The nanobody covers a helical surface of ATP synthase subunit D from Planctomycetota, where aliphatic side chains lie among glutamines and charged residues. Two stretches that are far apart in sequence make up this site.

Target sequence: MAKRKIKYTRTELKQQRDALKRFERYLPTLKLKQQQVQASILQTHQKVREMQQRVSETEGIISAYDGLYNDVAGVNFRKMATPNSVKTSTHSIAGVYVPHFKQIIFPSHDYSLFATAPWVDRALADLKKLNRQRAELKILQECLDLLAAELKKVMQRVNLFEKVMIPNTLENIRRIRIALGDQMTAGVARAKIAKAKLEQKEHAGSVEATAL

Starting nanobody sequence: EVQLVESGGGLVQAGGSLRLFCAASGFTFGDNAFAWLRQAPGKRREWVADITSDGITRYADSVKDRFTISRDNAKNTVSLQMNSLKPEDTAIYFCARSIYLFTGDGKTYISVYYYWGQGTQVTVSS

Backbone model:
């Protein structure tokens, strides 16, 4: 834990005190960031739950068409309802860049040639709706993954400052103050002894000078 | 792609034991927390146990001292050892990936579950 030797000087004490001020100013901003990211996770999770409900409802509707999707000659529901692309943009949530659903693009089709069964356009529309909802859900889950990764990083930084950097700096300040105090005390004691010896020497030299 | 695949379910007599497994893929396993949830017929999905990335566990009161959740980071698996099984434990069991959100005191948390598998059926007969 004590990997760096510190100098027991007044200059080092000032450097440690300045570092402590910076760490103590920074820690509250990290804790605020943690709370902001957590709030964003809760908000995004609510959107995930709402979309999961919508997917479940649409899956229920699709189950009523079960078997019919395979029996319609000339209509490839799977191909027509499979998206060509899903378009996203990048948004910032709590300083984290996350995907945001913009658009889904399906293959074009001429279903007027397939309008021999009145349910066909409703069945295709419902299947497209399901695939849109599943795409939106996946994007929301990716957003949660990115926010969760950021939360872990922020918590690691909070722990670093709170449990390591600040306590170590406080301990360094304590050690330097004690060492500087000990040096001063020892210096005063040595000066006192030297003064006493110098006074003895002056007395002895004064006696010898008087004899001569 | 993110996947959680549950296995190890089956039929067991009351008082018996069963061990469930959850295989995880498509993400960094060791950085994540996991939970077991269950859904009995006609009931809402309920929390059973969870485990942090550091291995700290919690249990629902109804399963405390009978179930043990564990993780193997080398094999990317989470398991649930279920002992002294009761008919009330009959349910589909789901493995879920979770996020922990800490309260202002920093010591308590709630879990948010956002991925889970298809589940594995556990049936406990009288």
């Amino acid at each position: 834990m004590a990997k760096r030797k510190i100098k027991y000087t007044r200059t080092e004490l000032k450097q440690q005190r300045d570092a402590l001020k910076r760490f103590e100013r920074y820690l509250p901003t990290l804790k605020l960031k943690q709370q902001q990211v957590q709030a964003s996770i809760l908000q995004t999770h609510q959107k995930v739950r709402e979309m999961q409900q919508r997917v479940s409802e649409t899956e229920g509707i699709i189950s009523a068409y079960d078997g019919l999707y395979n029996d319609v000659a000339g209509v490839n529901f799977r191909k027509m309802a499979t998206p060509n692309s899903v378009k996203t943009s990048t948004h910032s949530i709590a300083g984290v860049y996350v995907p945001h659903f913009k658009q889904i693009i399906f293959p074009s089709h001429d279903y007027s040639l397939f309008a021999t069964a009145p349910w066909v356009d409703r069945a295709l529309a419902d299947l497209k709706k399901l695939n849109r909802q599943r795409a939106e859900l996946k994007i929301l889950q990716e957003c949660l993954d990115l926010l969760a990764a950021e939360l872990k990083k922020v918590m690691q930084r909070v722990n670093l400052f709170e449990k390591v950097m600040i306590p170590n700096t406080l301990e360094n300040i304590r050690r330097i103050r004690i060492a500087l105090g000990d040096q001063m005390t020892a210096g005063v004691a040595r000066a006192k002894i030297a003064k006493a010896k110098l006074e003895q020497k002056e007395h002895a030299g004064s006696v010898e000078a008087t004899a001569l | 792609e993110v996947q959680l695949v549950e296995s190890g379910g089956g039929l067991v007599q009351a008082g018996g034991s069963l061990r469930l497994f959850c295989a995880a893929s498509g993400f960094t396993f060791g950085d994540n927390a996991f939970a077991w949830l269950r859904q009995a017929p006609g009931k809402r999905r309920e929390w059973v146990a969870d485990i942090t990335s550091d291995g700290i566990t919690r249990y629902a009161d109804s399963v405390k001292d009978r179930f043990t959740i564990s993780r193997d980071n080398a094999k990317n698996t989470v398991s649930l050892q279920m002992n002294s099984l009761k008919p009330e434990d009959t349910a589909i069991y789901f493995c879920a990936r979770s996020i922990y959100l800490f309260t202002g005191d920093g010591k308590t948390y709630i879990s948010v579950y956002y991925y889970w598998g298809q589940g594995t059926q556990v049936t406990v007969s009288s």

All structures and outcomes here are computed estimates of the interface, untested by experiment. Residues are numbered sequentially along each chain, without an antibody numbering scheme.

CDR3 supplies most of the starting interface. Binder I99 and L101 lie against a hydrophobic patch around target I41, while binder R97, Y114 and Y115 gather around target D145. From CDR1, D31 forms a salt bridge with target K152. Each design mutates the best sequence so far, called the working design.

## Design 1: F102Y and T108V

Both mutations fall in CDR3. F102 rests against target M155 and hydrogen-bonds through its backbone to target Q38, whereas T108 has no lasting contact.

The predicted effect is positive, and the pair enters the working design. Y102 repeats the phenylalanine's contacts, V108 stays clear of the target, and framework W116 loses contact with target Q52. These contacts do not explain the gain.

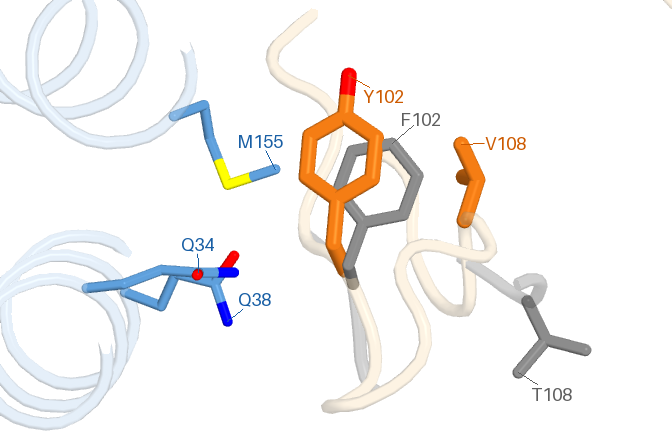
F102Y and T108V are shown with target Q34, Q38 and M155, with old side chains gray, new ones orange and target residues blue. Only one of the repeated predictions is pictured each time, with dashes for its possible hydrogen bonds; the discussion ignores those that don't recur across predictions.

## Design 2: Y114V

A small branched side chain replaces CDR3 Y114, which lies against target L144 and D145 and hydrogen-bonds to the latter.

This design ranks worse and is set aside. Valine reaches only target L144, so the likely cost is the lost packing and hydrogen bond at the aspartate.

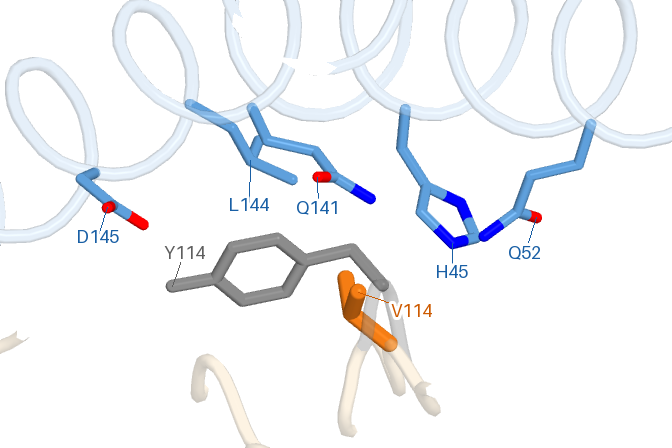
Y114V is shown with target H45, Q52, Q141, L144 and D145.

## Design 3: L101N and I110V

In CDR3, L101 nestles among target Q38, I41 and L42, and I110 also touches that leucine. The mutations make the first polar and shorten the second.

Together they are expected to hurt greatly, and neither is kept. No reliable binding arrangement emerges. An amide plausibly suits this hydrophobic patch poorly, although its effect cannot be separated from that of I110V.

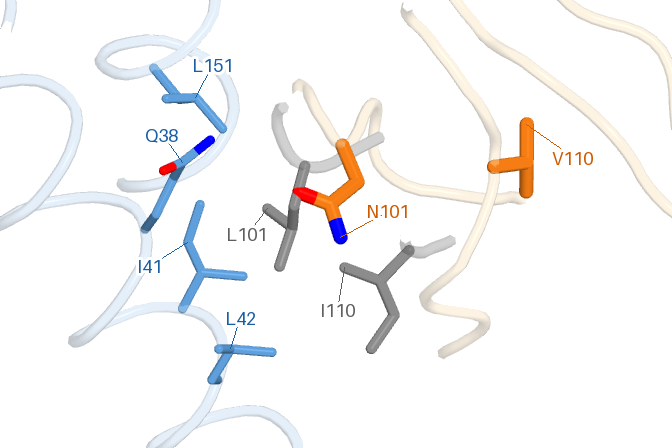
L101N and I110V are shown with target Q38, I41, L42 and L151.

## Design 4: R97H and Y115Q

These mutations alter opposite ends of CDR3, where R97 forms a salt bridge with target D145 and Y115 leans on target Q141.

The predicted effect is strongly negative, so the working design stands. The nanobody cannot be placed with confidence. Removing a charge pair and a broad aromatic surface together may leave this part of the site too little support.

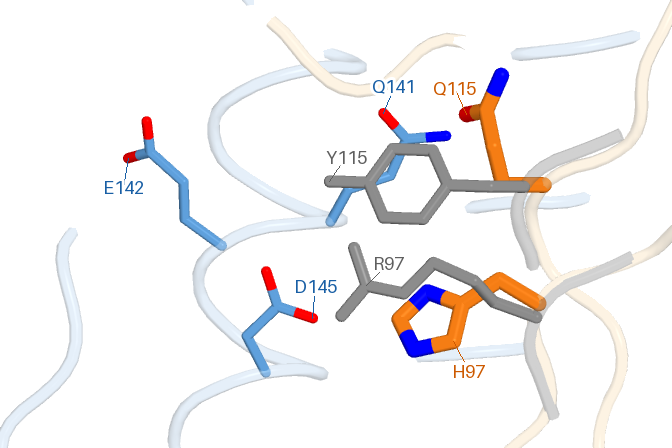
R97H and Y115Q are laid onto the earlier design's pose beside target Q141, E142 and D145.

## Design 5: V112N

V112 of CDR3 sits against target I41 and H45. Asparagine offers a polar side chain of similar size.

The design ranks far worse and is dropped. Its position on the target is uncertain, but here a single mutation is responsible. The site probably needs a nonpolar group, since shielding an amide from water is costly without hydrogen-bond partners.

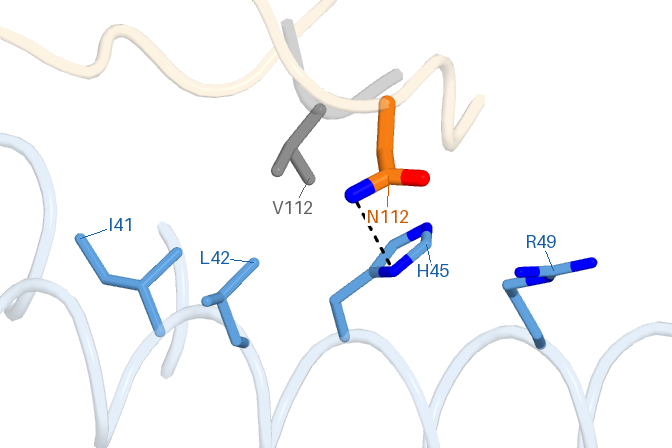
V112N is shown with target I41, L42, H45 and R49.

## Design 6: S53T

This mutation adds a methyl group to CDR2 S53, which only grazes target K152.

The ranking is essentially unchanged, and serine stays. T53 makes no persistent contact, although binder W116 regains target Q52. Neither small hydroxyl side chain seems to engage the lysine usefully.

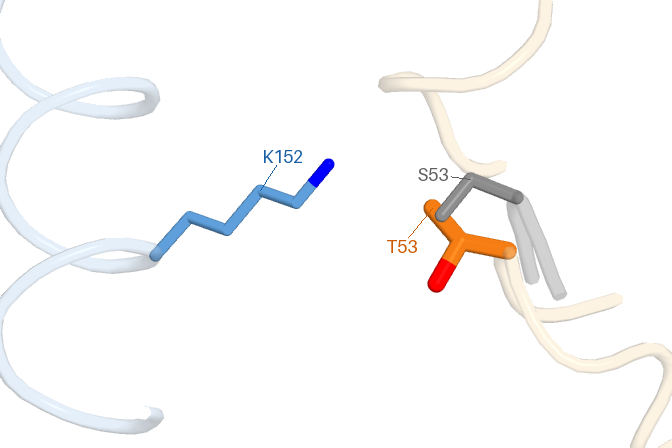
S53T is shown with target K152.

## Design 7: I56T

Also in CDR2, I56 has no regular contact with the target and becomes the more polar threonine.

The predicted effect is neutral, and the mutation is not adopted. T56 is equally detached, which probably explains why polarity matters so little here.

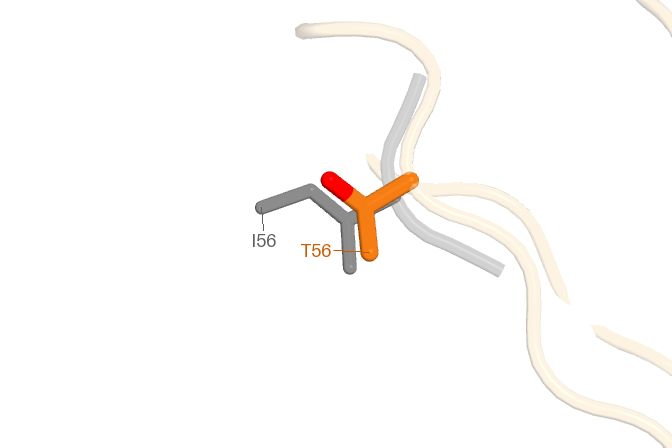
I56T is shown with no target residue near enough to draw.

## Design 8: Y113P

Y113 in CDR3 hydrogen-bonds to target H45 through its backbone. Proline removes the aromatic ring and restricts backbone rotation.

This mutation is expected to help greatly and joins the working design. P113 keeps the hydrogen bond, as its carbonyl can still accept one, and binder W116 again meets target Q52. Proline may hold the loop in a shape that fits the helix, though the contacts alone do not establish this.

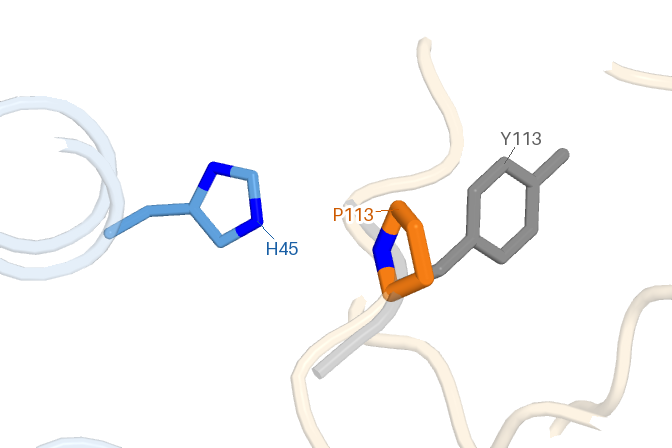
Y113P is shown with target H45.

## Design 9: R97N, Y102F and Y115H

Three CDR3 residues change. R97 pairs with target D145, and Y102 contacts target Q38 and M155. Y115 now lies against target Q141 and D145, hydrogen-bonding to the aspartate.

The combination ranks about level with the working design and is not carried forward. N97 loses the salt bridge, while F102 and H115 preserve their predecessors' contacts. Binder R45, I110 and V112 gain packing against target Q52, L42 and I41, respectively. The salt bridge thus appears dispensable in this setting, perhaps because histidine maintains the hydrogen bond and the added packing compensates.

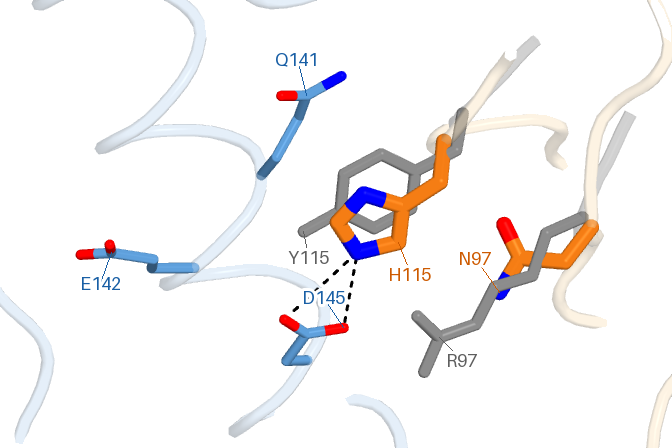
Y115H and R97N are shown with target Q141, E142 and D145.

## Design 10: I99V

CDR3 I99 spans target I41, L144 and A148, linking both stretches of the site. Valine is one carbon smaller.

The predicted effect is negative, so isoleucine remains. V99 still touches target I41 and A148 but falls short of L144, and binder Y115 loses its packing against target D145. The longer side chain apparently fills this hydrophobic space better.

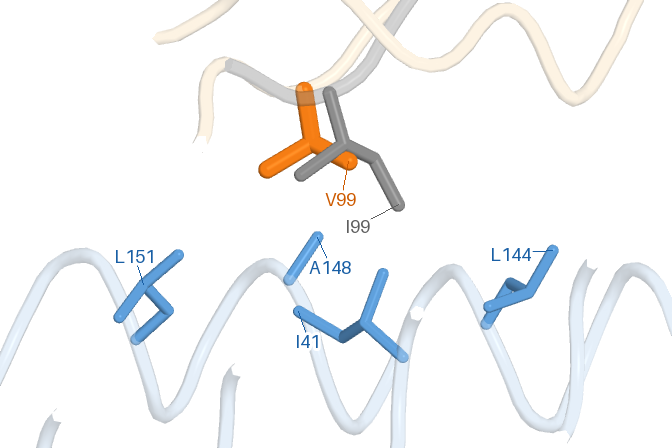
I99V is shown with target I41, L144, A148 and L151.

## Design 11: P113H and Y115T

This CDR3 pair replaces P113, whose backbone bonds to target H45, and Y115, which engages target Q141 and D145.

The design ranks worse and is discarded. H113 retains the backbone bond, but T115 merely brushes target Q141 and leaves D145, while binder Y114 gains packing on that glutamine. Threonine's short reach and the loss of proline's rigidity could both contribute.

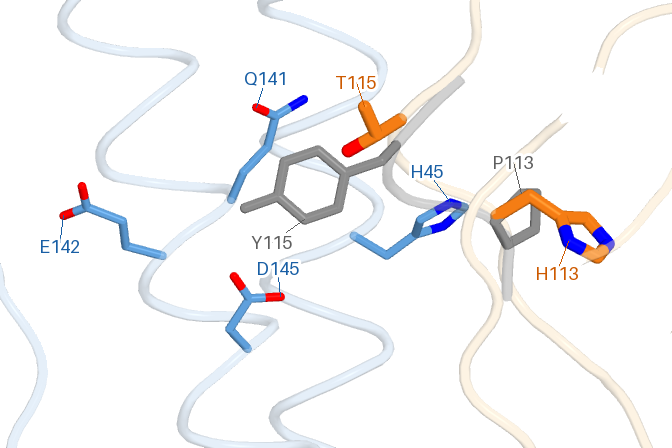
P113H and Y115T are shown with target H45, Q141, E142 and D145.

## Design 12: Y102I and Y115F

Nonpolar residues replace two CDR3 tyrosines. Y102 contacts target Q38 and M155, and Y115 combines packing at target Q141 and D145 with a hydrogen bond to the latter.

The pair is expected to hurt, and both tyrosines stay. I102 preserves the earlier contacts, whereas F115 keeps only a faint touch on target Q141. The missing hydroxyl at binder position 115 is the likelier cause, since its bond may hold the ring in place, but neither mutation is tested alone.

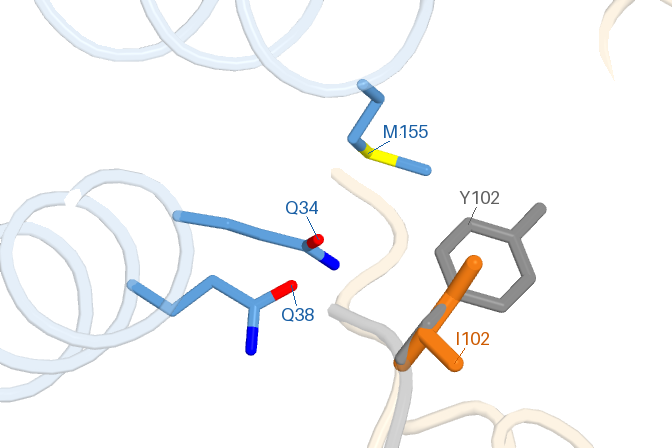
Y102I is shown with target Q34, Q38 and M155.

## Design 13: N32A, S53D and Y100P

Each CDR receives a mutation. N32 in CDR1 and S53 in CDR2 have no stable contacts in the working design, and Y100 in CDR3 just skims target L151.

The result ranks better and becomes the working design. D53 forms a salt bridge with target K152, A32 remains uninvolved, and P100 still skims the leucine. Binder Y114 adds packing against target Q141. Charge pairing is a plausible reason, consistent with the neutral effect of uncharged threonine at position 53, although the other mutations may help by shaping their loops.

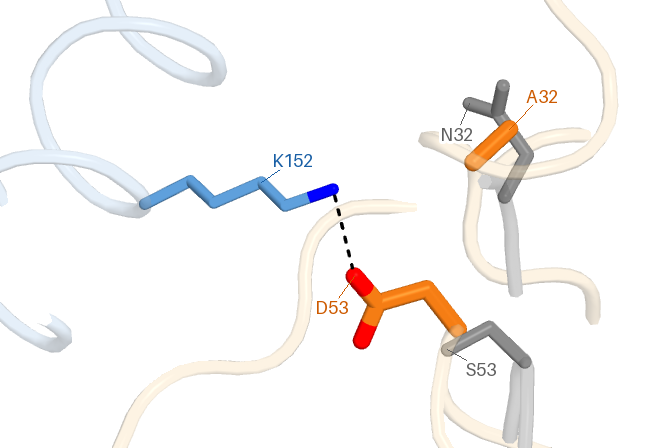
S53D and N32A are shown with target K152.

## Design 14: Y114H

CDR3 Y114 now lies across target Q141, L144 and D145, with a backbone hydrogen bond to the glutamine and a further bond to the aspartate. Histidine brings a smaller, more polar ring.

The predicted effect is negative, and tyrosine is retained. H114 keeps the interactions with target L144 and D145 and bonds to the backbone of target Q141, but no longer packs against that residue. Together with Y114V, this suggests that the site rewards a large ring as well as hydrogen bonding.

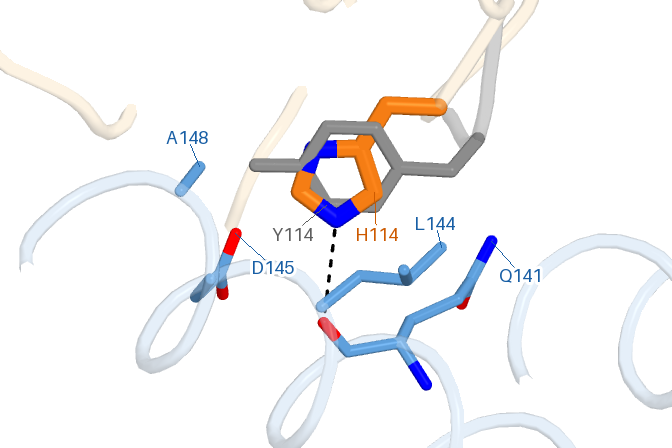
Y114H is shown with target Q141, L144, D145 and A148.

## Design 15: T103R

A long, positively charged side chain replaces CDR3 T103, which has only glancing contact with target Q34.

The mutation is expected to make little difference and is left out. R103 finds no lasting partner, suggesting that this peripheral position can leave a large side chain in solvent.

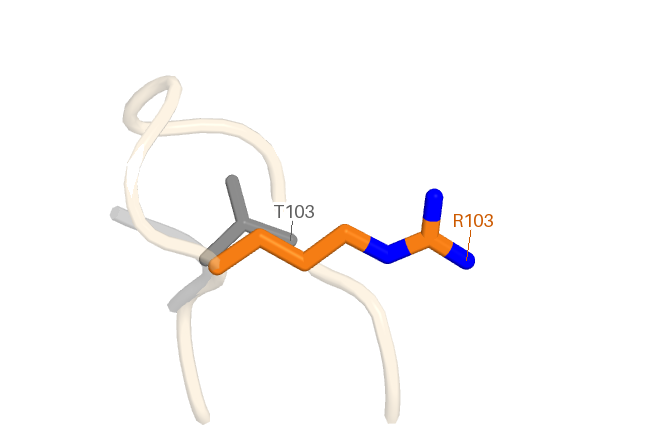
T103R is shown with no target residue close enough to include.

## Design 16: D53N, R97I and Y115K

D53 in CDR2 and R97 in CDR3 form salt bridges with target K152 and D145, respectively, while Y115 contacts target Q141 and D145. The mutations neutralize the first two and put lysine at the third.

This design ranks far worse and is not kept. It yields no trustworthy model of the complex. Losing the charge pairs along with the tyrosine probably removes more than a flexible lysine can restore, even near an aspartate.

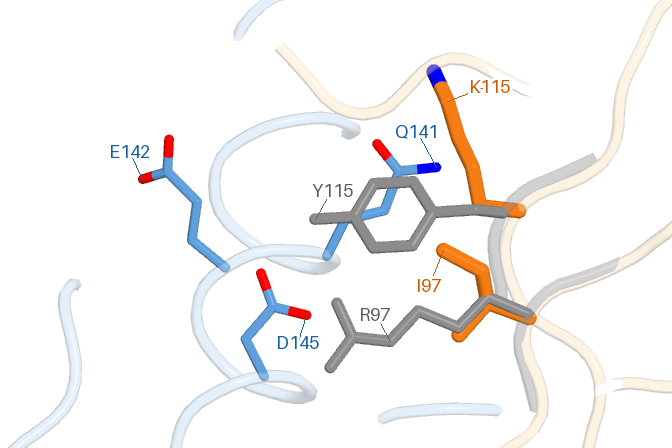
Y115K and R97I are laid onto the earlier design's pose beside target Q141, E142 and D145.

## The resulting nanobody and the target's preferences

Design 13 is the best overall. It carries N32A, S53D, Y100P, F102Y, T108V and Y113P, ranks far better than the starting nanobody, and has a confidently predicted interface.

Final sequence: EVQLVESGGGLVQAGGSLRLFCAASGFTFGDAAFAWLRQAPGKRREWVADITDDGITRYADSVKDRFTISRDNAKNTVSLQMNSLKPEDTAIYFCARSIPLYTGDGKVYISVPYYWGQGTQVTVSS

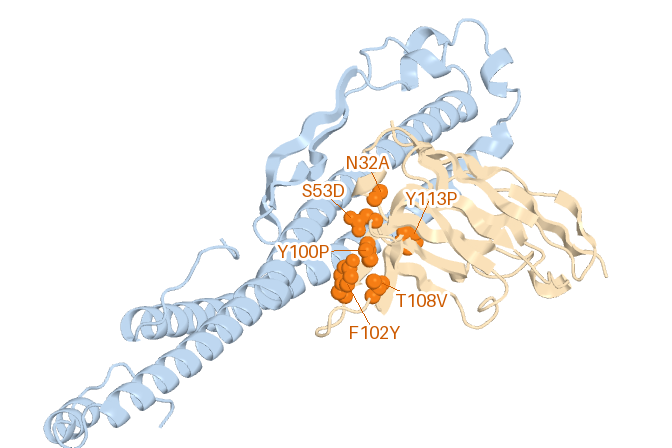
The final complex is shown with the target pale blue, the binder pale orange and side chains that differ from the start as orange spheres.

The predictions favor a nonpolar CDR3 core, with isoleucine at binder position 99, leucine at 101 and valine at 112, covering the surface around target I41, L42, H45 and A148. Beside it, target Q141 and D145 are best met by rings that can hydrogen-bond: tyrosine at binder position 114, and tyrosine or possibly histidine at 115. Binder positions 102 and 113 supply backbone bonds to target Q38 and H45, with proline strongly favored at 113. In the best design, acidic binder residues 31 and 53 pair with target K152, and binder R97 pairs with target D145, though that arginine is replaceable in one combination.

The predictions argue against shrinking binder positions 99 or 114, putting polar amides into the nonpolar core, and combinations that strip position 115 of its ring or its hydrogen-bonding group. The mutations tried at binder positions 56 and 103 are tolerated but bring no predicted gain.